Shaping a minibinder against a BadM/Rrf2 family regulator

The target is a BadM/Rrf2 family transcriptional regulator from Alphaproteobacteria. Its site spans two helices and a nearby glycine-rich loop. All structures and binding effects here come from computation, and none is measured.

The target sequence: MSSNNVQFSVAVHIMQVLCVHSDKRVVSSLITESVNTDAGTVRTVLSKLAKAGLVLTTRGRGGSSALARPADQISLLDIYHAVTSQTVFLIHTHPVEQDCIVSTHHKQTLCSVLADCQRTFEASLSDRKLADVVGPMRLGGG

The starting binder, 65 residues long: SEERERMLNILLERAKEIYEENGGMDYFVVFDDVLDEYPEIDDPDFINEFYRRVKKLIEELEAQQ

This is the structural model for those sequences.
Amino acid sequence: MSSNNVQFSVAVHIMQVLCVHSDKRVVSSLITESVNTDAGTVRTVLSKLAKAGLVLTTRGRGGSSALARPADQISLLDIYHAVTSQTVFLIHTHPVEQDCIVSTHHKQTLCSVLADCQRTFEASLSDRKLADVVGPMRLGGG
Amino acid sequence: SEERERMLNILLERAKEIYEENGGMDYFVVFDDVLDEYPEIDDPDFINEFYRRVKKLIEELEAQQ
């Protein structure tokens, strides 16, 4: 169970709301109501998106959020990196059993496989733009 | 806990002040602004309870207008 995985989905959801309403100001409470999760999570993810330069926020009476760049210039990889600093899979760090050949070679044999998986995963996200995951929502055309 | 409730009341008073100083304000933005002033608060259950109370407070204030 990893909160980082949930934060990516929450981040994409937030970005989708901002993309759908990109011609208008988006009141921050609309974002929390759309995502329908705890406000602390939304606050944390919005902060990460702003720090990554993906979202602009304003404070005060007119407090709102907006995309910092056009949706066709934001990749899903940009969003992923904004909310996670870890690879998808981590190799366990339990002590090595020196008398077991599997225990002594596990990390070495798995490391390159996971690196290849990570590159493929990130390439897939890089190829998709925020605009690509919003299109049906704007047109109503399923 | 009385300490938890006392802290919630301090934050809610601050939330009301920010709301009034700005002549009205989105309740999520009020919630976020108050928490920015109290960075030591990081308990998720407390933060979620505070949000629920800020939302209720602001909705009641707007209903009186």

Each design is made from the best one so far, called the working design, and compared with it.

Should D26Q be considered a downgrade? Yes, a predicted downgrade. The binder's Asp26, in the loop before helix 2, touches target Val27 and hydrogen-bonds to both the side chain and backbone of target Ser29. With the longer, neutral glutamine, no reliable bound arrangement emerges.

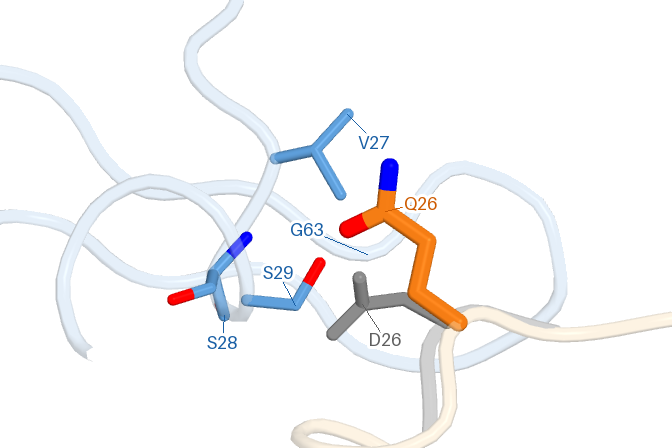
D26Q overlaid on the earlier pose near target Val27 and Ser29, with the old side chain gray, the new orange and target residues blue. Dashes in these pictures mark polar contacts in a single prediction; the discussion ignores those that don't recur across predictions.

Does M25V+D26K+I47S bind the target less well than the working design? Yes, it is predicted to. Binder Met25 normally rests against target Gly60, while Ile47 in helix 3 only grazes target Gly40. The charge at position 26 is also reversed. The placement becomes uncertain, and no single replacement can be blamed.

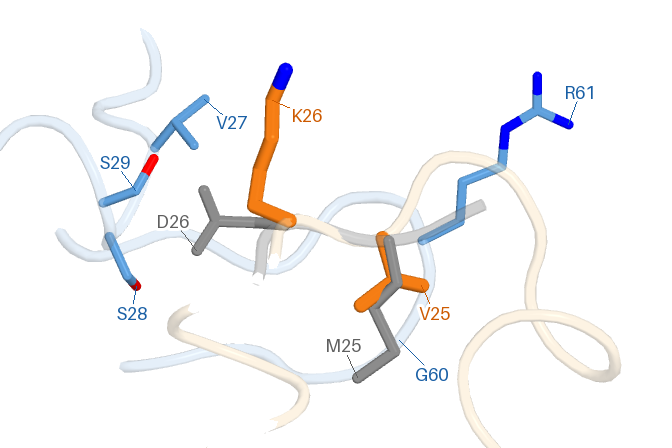
D26K and M25V overlaid on the earlier pose near target Ser29 and Gly60.

What is the expected affinity change for D26S? A decrease, with no dependable pose. Serine is small and can hydrogen-bond, so the result suggests that target Ser29 favors the aspartate's particular reach and charge.

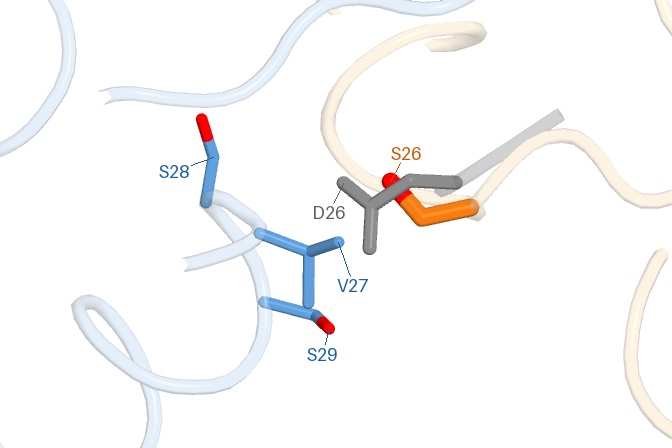
D26S beside target Val27, Ser28 and Ser29.

Is L35Q a step down from the working design? Yes, the prediction is a step down. Leu35, in binder helix 2, lies against target Arg43. Glutamine leaves the docking unresolved, perhaps because a polar amide covers arginine's hydrocarbon stem poorly.

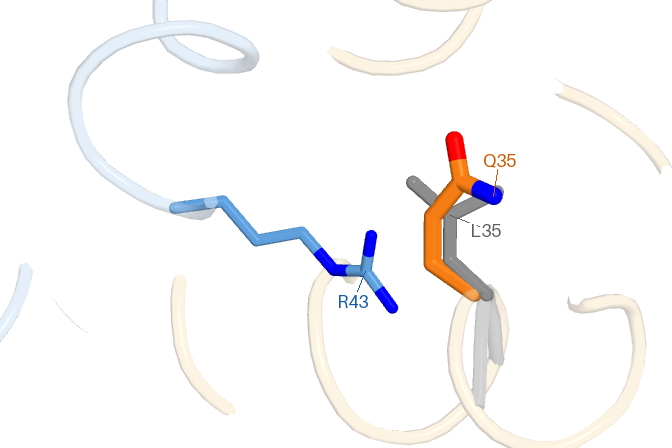
L35Q overlaid on the earlier pose beside target Arg43.

Does M25F+D26N+N48Y bind less well? Yes, less well in the model, which finds no clear pose. Rings replace binder Met25, by target Gly60, and binder Asn48, by target Asp38, while position 26 loses its charge. Their effects cannot be separated.

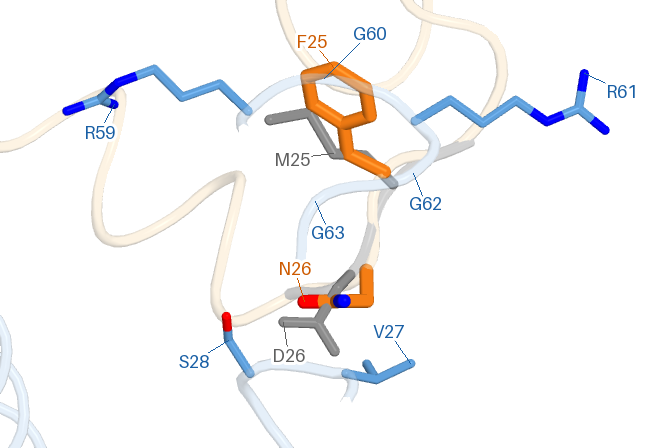
D26N and M25F overlaid on the earlier pose near target Val27, Ser28 and Arg59 through Gly63.

How is affinity expected to change with F31V? It falls. Phe31, in binder helix 2, lies against target Ala39 and Arg43. The valine design has no trustworthy placement, and its short branch probably cannot span that surface.

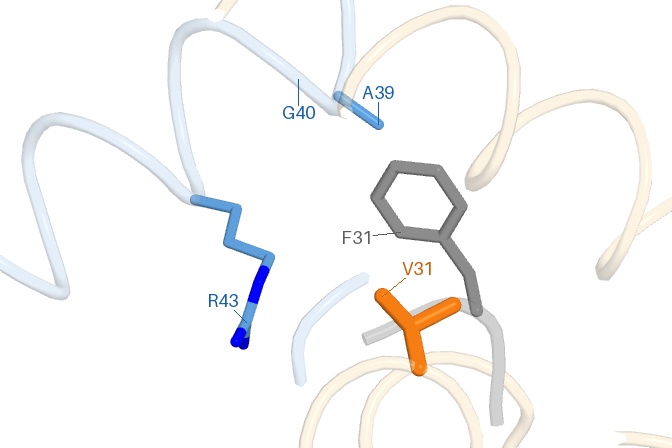
F31V beside target Ala39, Gly40 and Arg43.

Would F31E count as a downgrade? Yes, a computed downgrade, again without a settled pose. Glutamate could in principle pair with target Arg43, but charge apparently does not make up for the lost ring.

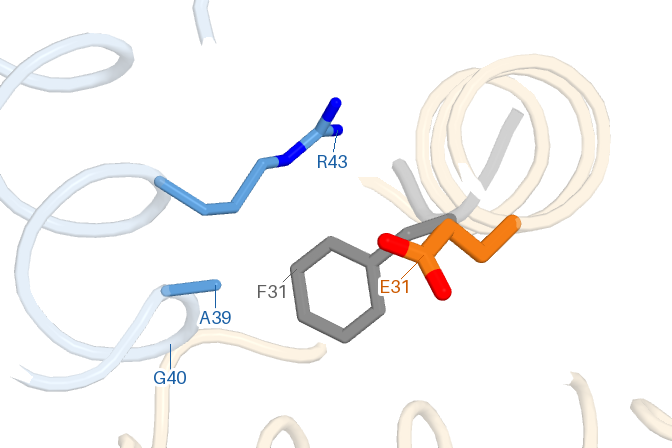
F31E with target Ala39, Gly40 and Arg43.

Is binding weaker with D36P? Yes, it is predicted to be, and the pose is uncertain. Binder Asp36 forms salt bridges with target Arg43 and Arg59. Proline can make neither and may also distort helix 2.

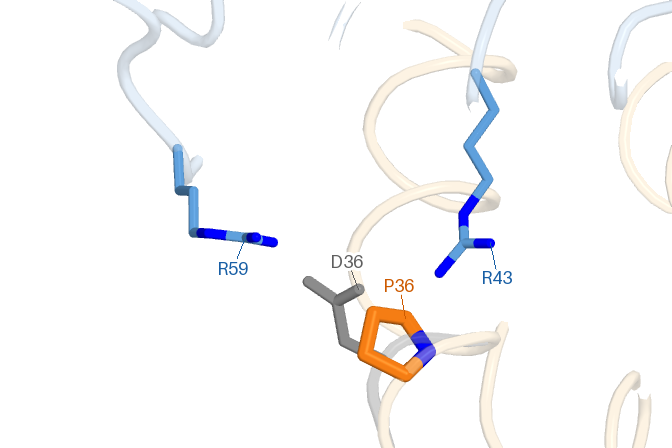
D36P overlaid on the earlier pose near target Arg43 and Arg59.

What affinity change is expected from N22Q+N48Y+Y51M? A decrease. Asn22, in binder helix 1, brushes target Gly60 and Arg61, while Asn48 and Tyr51 in helix 3 meet target Asp38 and Ala39, respectively. The altered binder cannot be placed reliably, and the cause could lie in either helix.

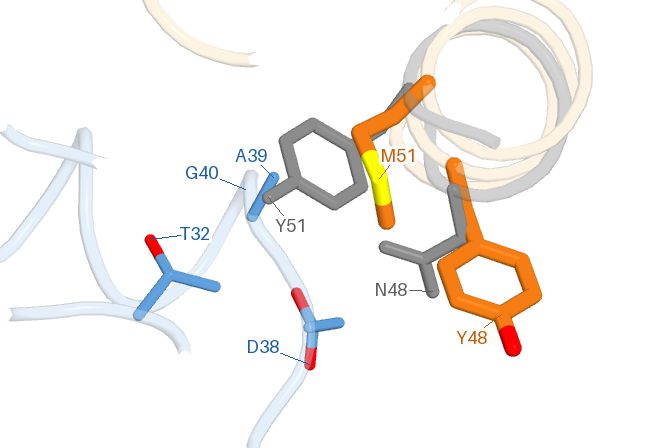
Y51M and N48Y near target Thr32, Asp38, Ala39 and Gly40.

Should F31L be rated below the working design? Yes, the model rates it lower and gives no firm pose. Leucine keeps the position hydrophobic, so the flat shape of phenylalanine seems to matter against target Ala39 and Arg43.

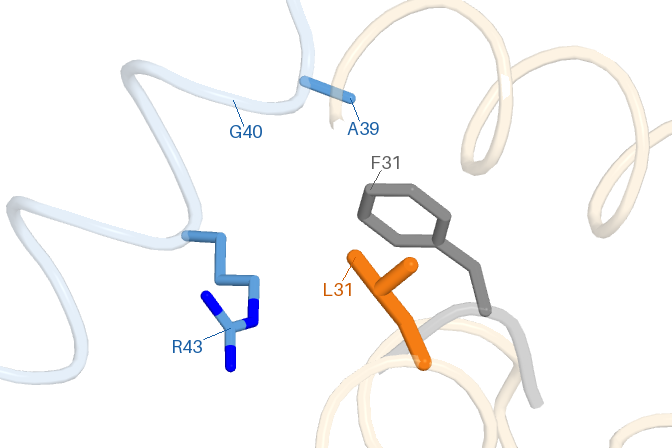
F31L next to target Ala39, Gly40 and Arg43.

Does D33E bind less well? No, it is predicted to bind better. Like the aspartate it replaces in binder helix 2, glutamate touches target Arg59 and forms a salt bridge with it. It adds a hydrogen bond to the backbone of target Gly60, plausibly thanks to its extra carbon. Binder Asn22 also gains contact and a backbone hydrogen bond with target Arg61. This becomes the working design.

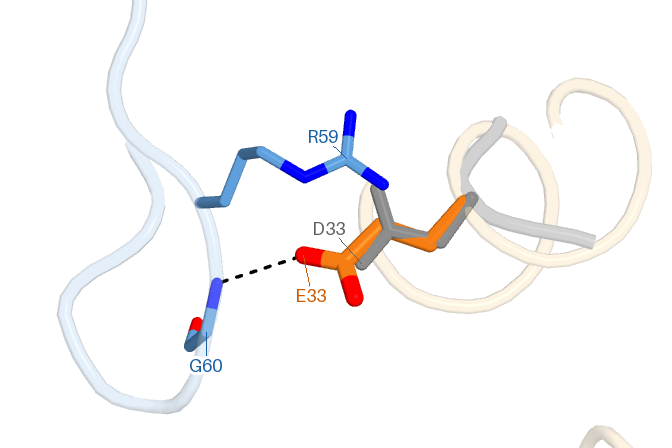
D33E beside target Arg59 and Gly60.

What is the expected affinity change for F31Y+D32R+Y51E? A large decrease, with no credible pose. Binder Asp32 has a salt bridge to target Arg43, so an arginine there may be repelled. However, Phe31 also gains a hydroxyl, and the Tyr51 ring that meets target Thr32 and Ala39 is removed, so the blame cannot be assigned.

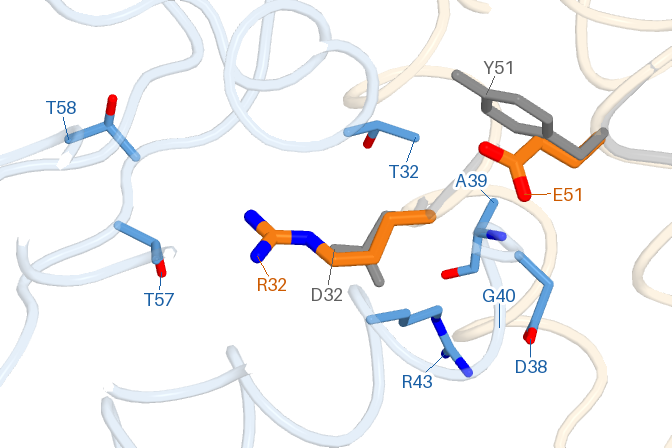
D32R and Y51E overlaid on the earlier pose near target Thr32, Ala39 and Arg43.

Is F31Y alone a downgrade? Yes, in the prediction. Tyrosine keeps the contacts with target Ala39 and Arg43 and adds hydrogen bonds to the backbone of Ala39 and Gly40, but binder Asp26 loses touch with target Val27. The new bonds may not repay the cost of taking a hydroxyl out of water.

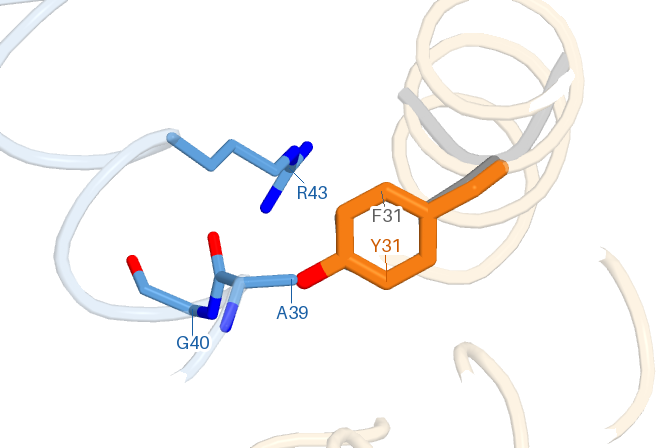
F31Y against target Ala39, Gly40 and Arg43.

Does V29D bind less well than the working design? No, it is predicted to bind far better. Val29, in binder helix 2, lies against target Arg59 and Gly63, whereas aspartate hydrogen-bonds to target Ser28. The gain comes even though binder Asn22 loses its contacts with target Gly60 and Arg61. A carboxylate probably suits this polar, positively charged corner better than a hydrocarbon does. The working design now carries D33E+V29D.

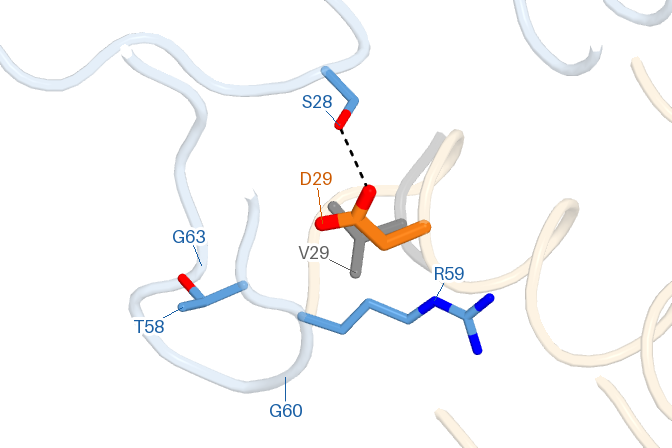
V29D among target Ser28, Thr58, Arg59, Gly60 and Gly63.

What change in affinity is expected for I58V? None to speak of. Neither side chain at this position in binder helix 3 makes lasting contact with the target, and the working design keeps isoleucine.

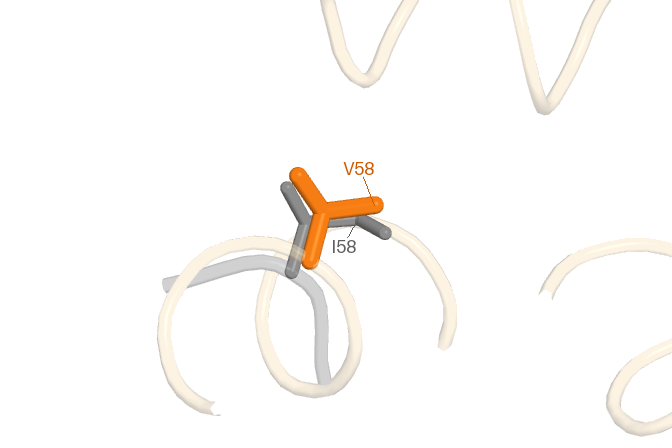
I58V, with no target residue close enough to draw.

With Asp29 in the binder, is F31Y a downgrade? Yes, it is again a predicted downgrade. The ring still meets target Ala39 and Arg43, and tyrosine adds a hydrogen bond to the backbone of Gly40. The contacts alone do not explain the loss.

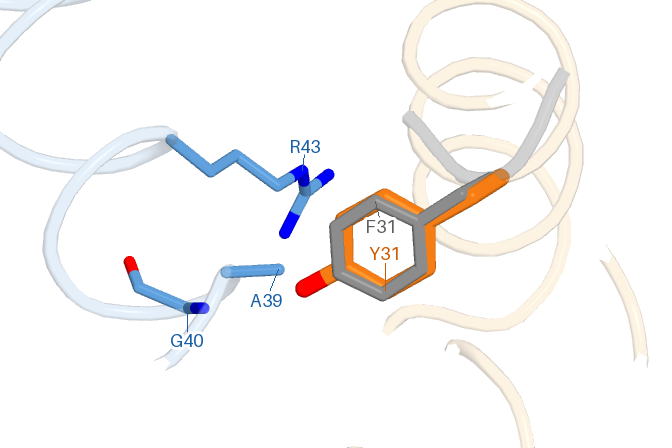
F31Y near target Ala39, Gly40 and Arg43.

Does E13K+K16R+Y51H bind less well? No, about as well in the model. Positions 13 and 16 in binder helix 1 have no stable target contact before or after. His51 keeps tyrosine's contact with target Ala39 but not with Thr32, which suggests the latter is dispensable. The working design is unchanged.

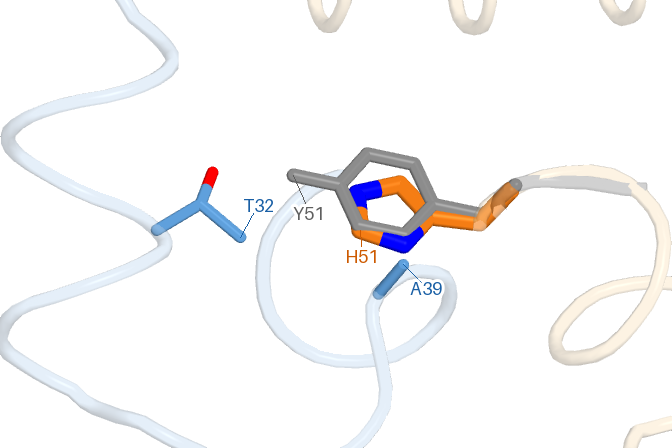
Y51H beside target Thr32 and Ala39.

What is the expected affinity change for D32S+I47Q+Y51H? An increase. Binder Ser32 still touches target Arg43 but gives up the aspartate's salt bridges to Arg43 and Arg59. Gln47, like isoleucine, only skims target Gly40, and His51 again keeps Ala39 while losing Thr32. Meanwhile, binder Asn48 gains hydrogen bonds to target Asp38 and the backbone of Ala39. Helix 3 may be seating more favorably, though no single replacement can take the credit. All three are carried forward.

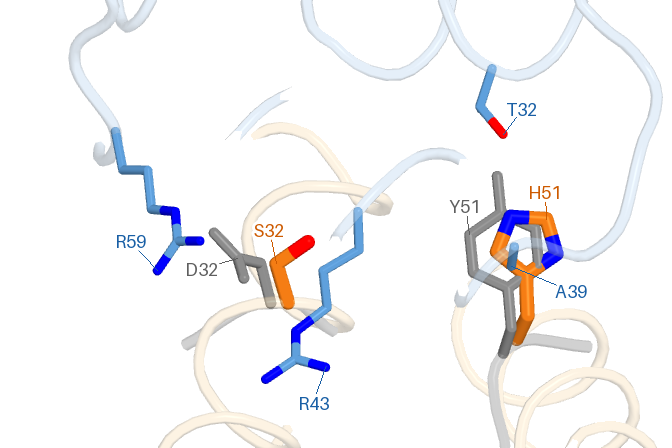
D32S and Y51H near target Thr32, Ala39, Arg43 and Arg59.

That design is the best overall. It carries V29D+D32S+D33E+I47Q+Y51H and is predicted to bind far better than the start, with a confidently modelled interface.

Its sequence: SEERERMLNILLERAKEIYEENGGMDYFDVFSEVLDEYPEIDDPDFQNEFHRRVKKLIEELEAQQ

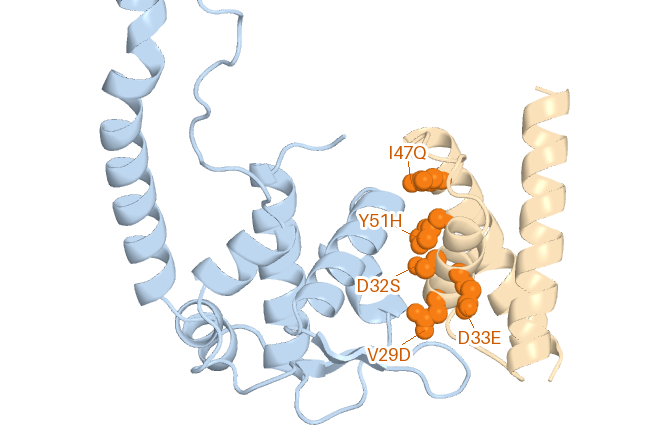
The final complex, with the target pale blue, the binder pale orange and side chains that differ from the start as orange spheres.

What does this target want from a binder? The predictions favor short acidic side chains around a hydrophobic center. Binder Asp26 and Asp29 hydrogen-bond to target Ser29 and Ser28, respectively, and binder Asp36 pairs with target Arg43 and Arg59. Glutamate is favored over aspartate at binder position 33, although its own contacts do not persist in the final model.

At the center, binder Phe31 and Leu35 cover target Arg43. Binder Phe28, never varied, lies across target Ser28, Ser29, Thr32, Ala39, Val42 and Arg43. At the edges, binder Asn48 supplies an amide for target Asp38 and Ala39, and binder Tyr27 and Lys55 engage target Glu33. Positions 32 and 51 accept serine and histidine in the final combination, so not every salt bridge is needed.

The predictions argue against replacing binder Asp26, putting a polar residue such as glutamine at 35, or putting proline at 36. At 31 they favor phenylalanine over every alternative tried, including tyrosine with its extra hydrogen bonds.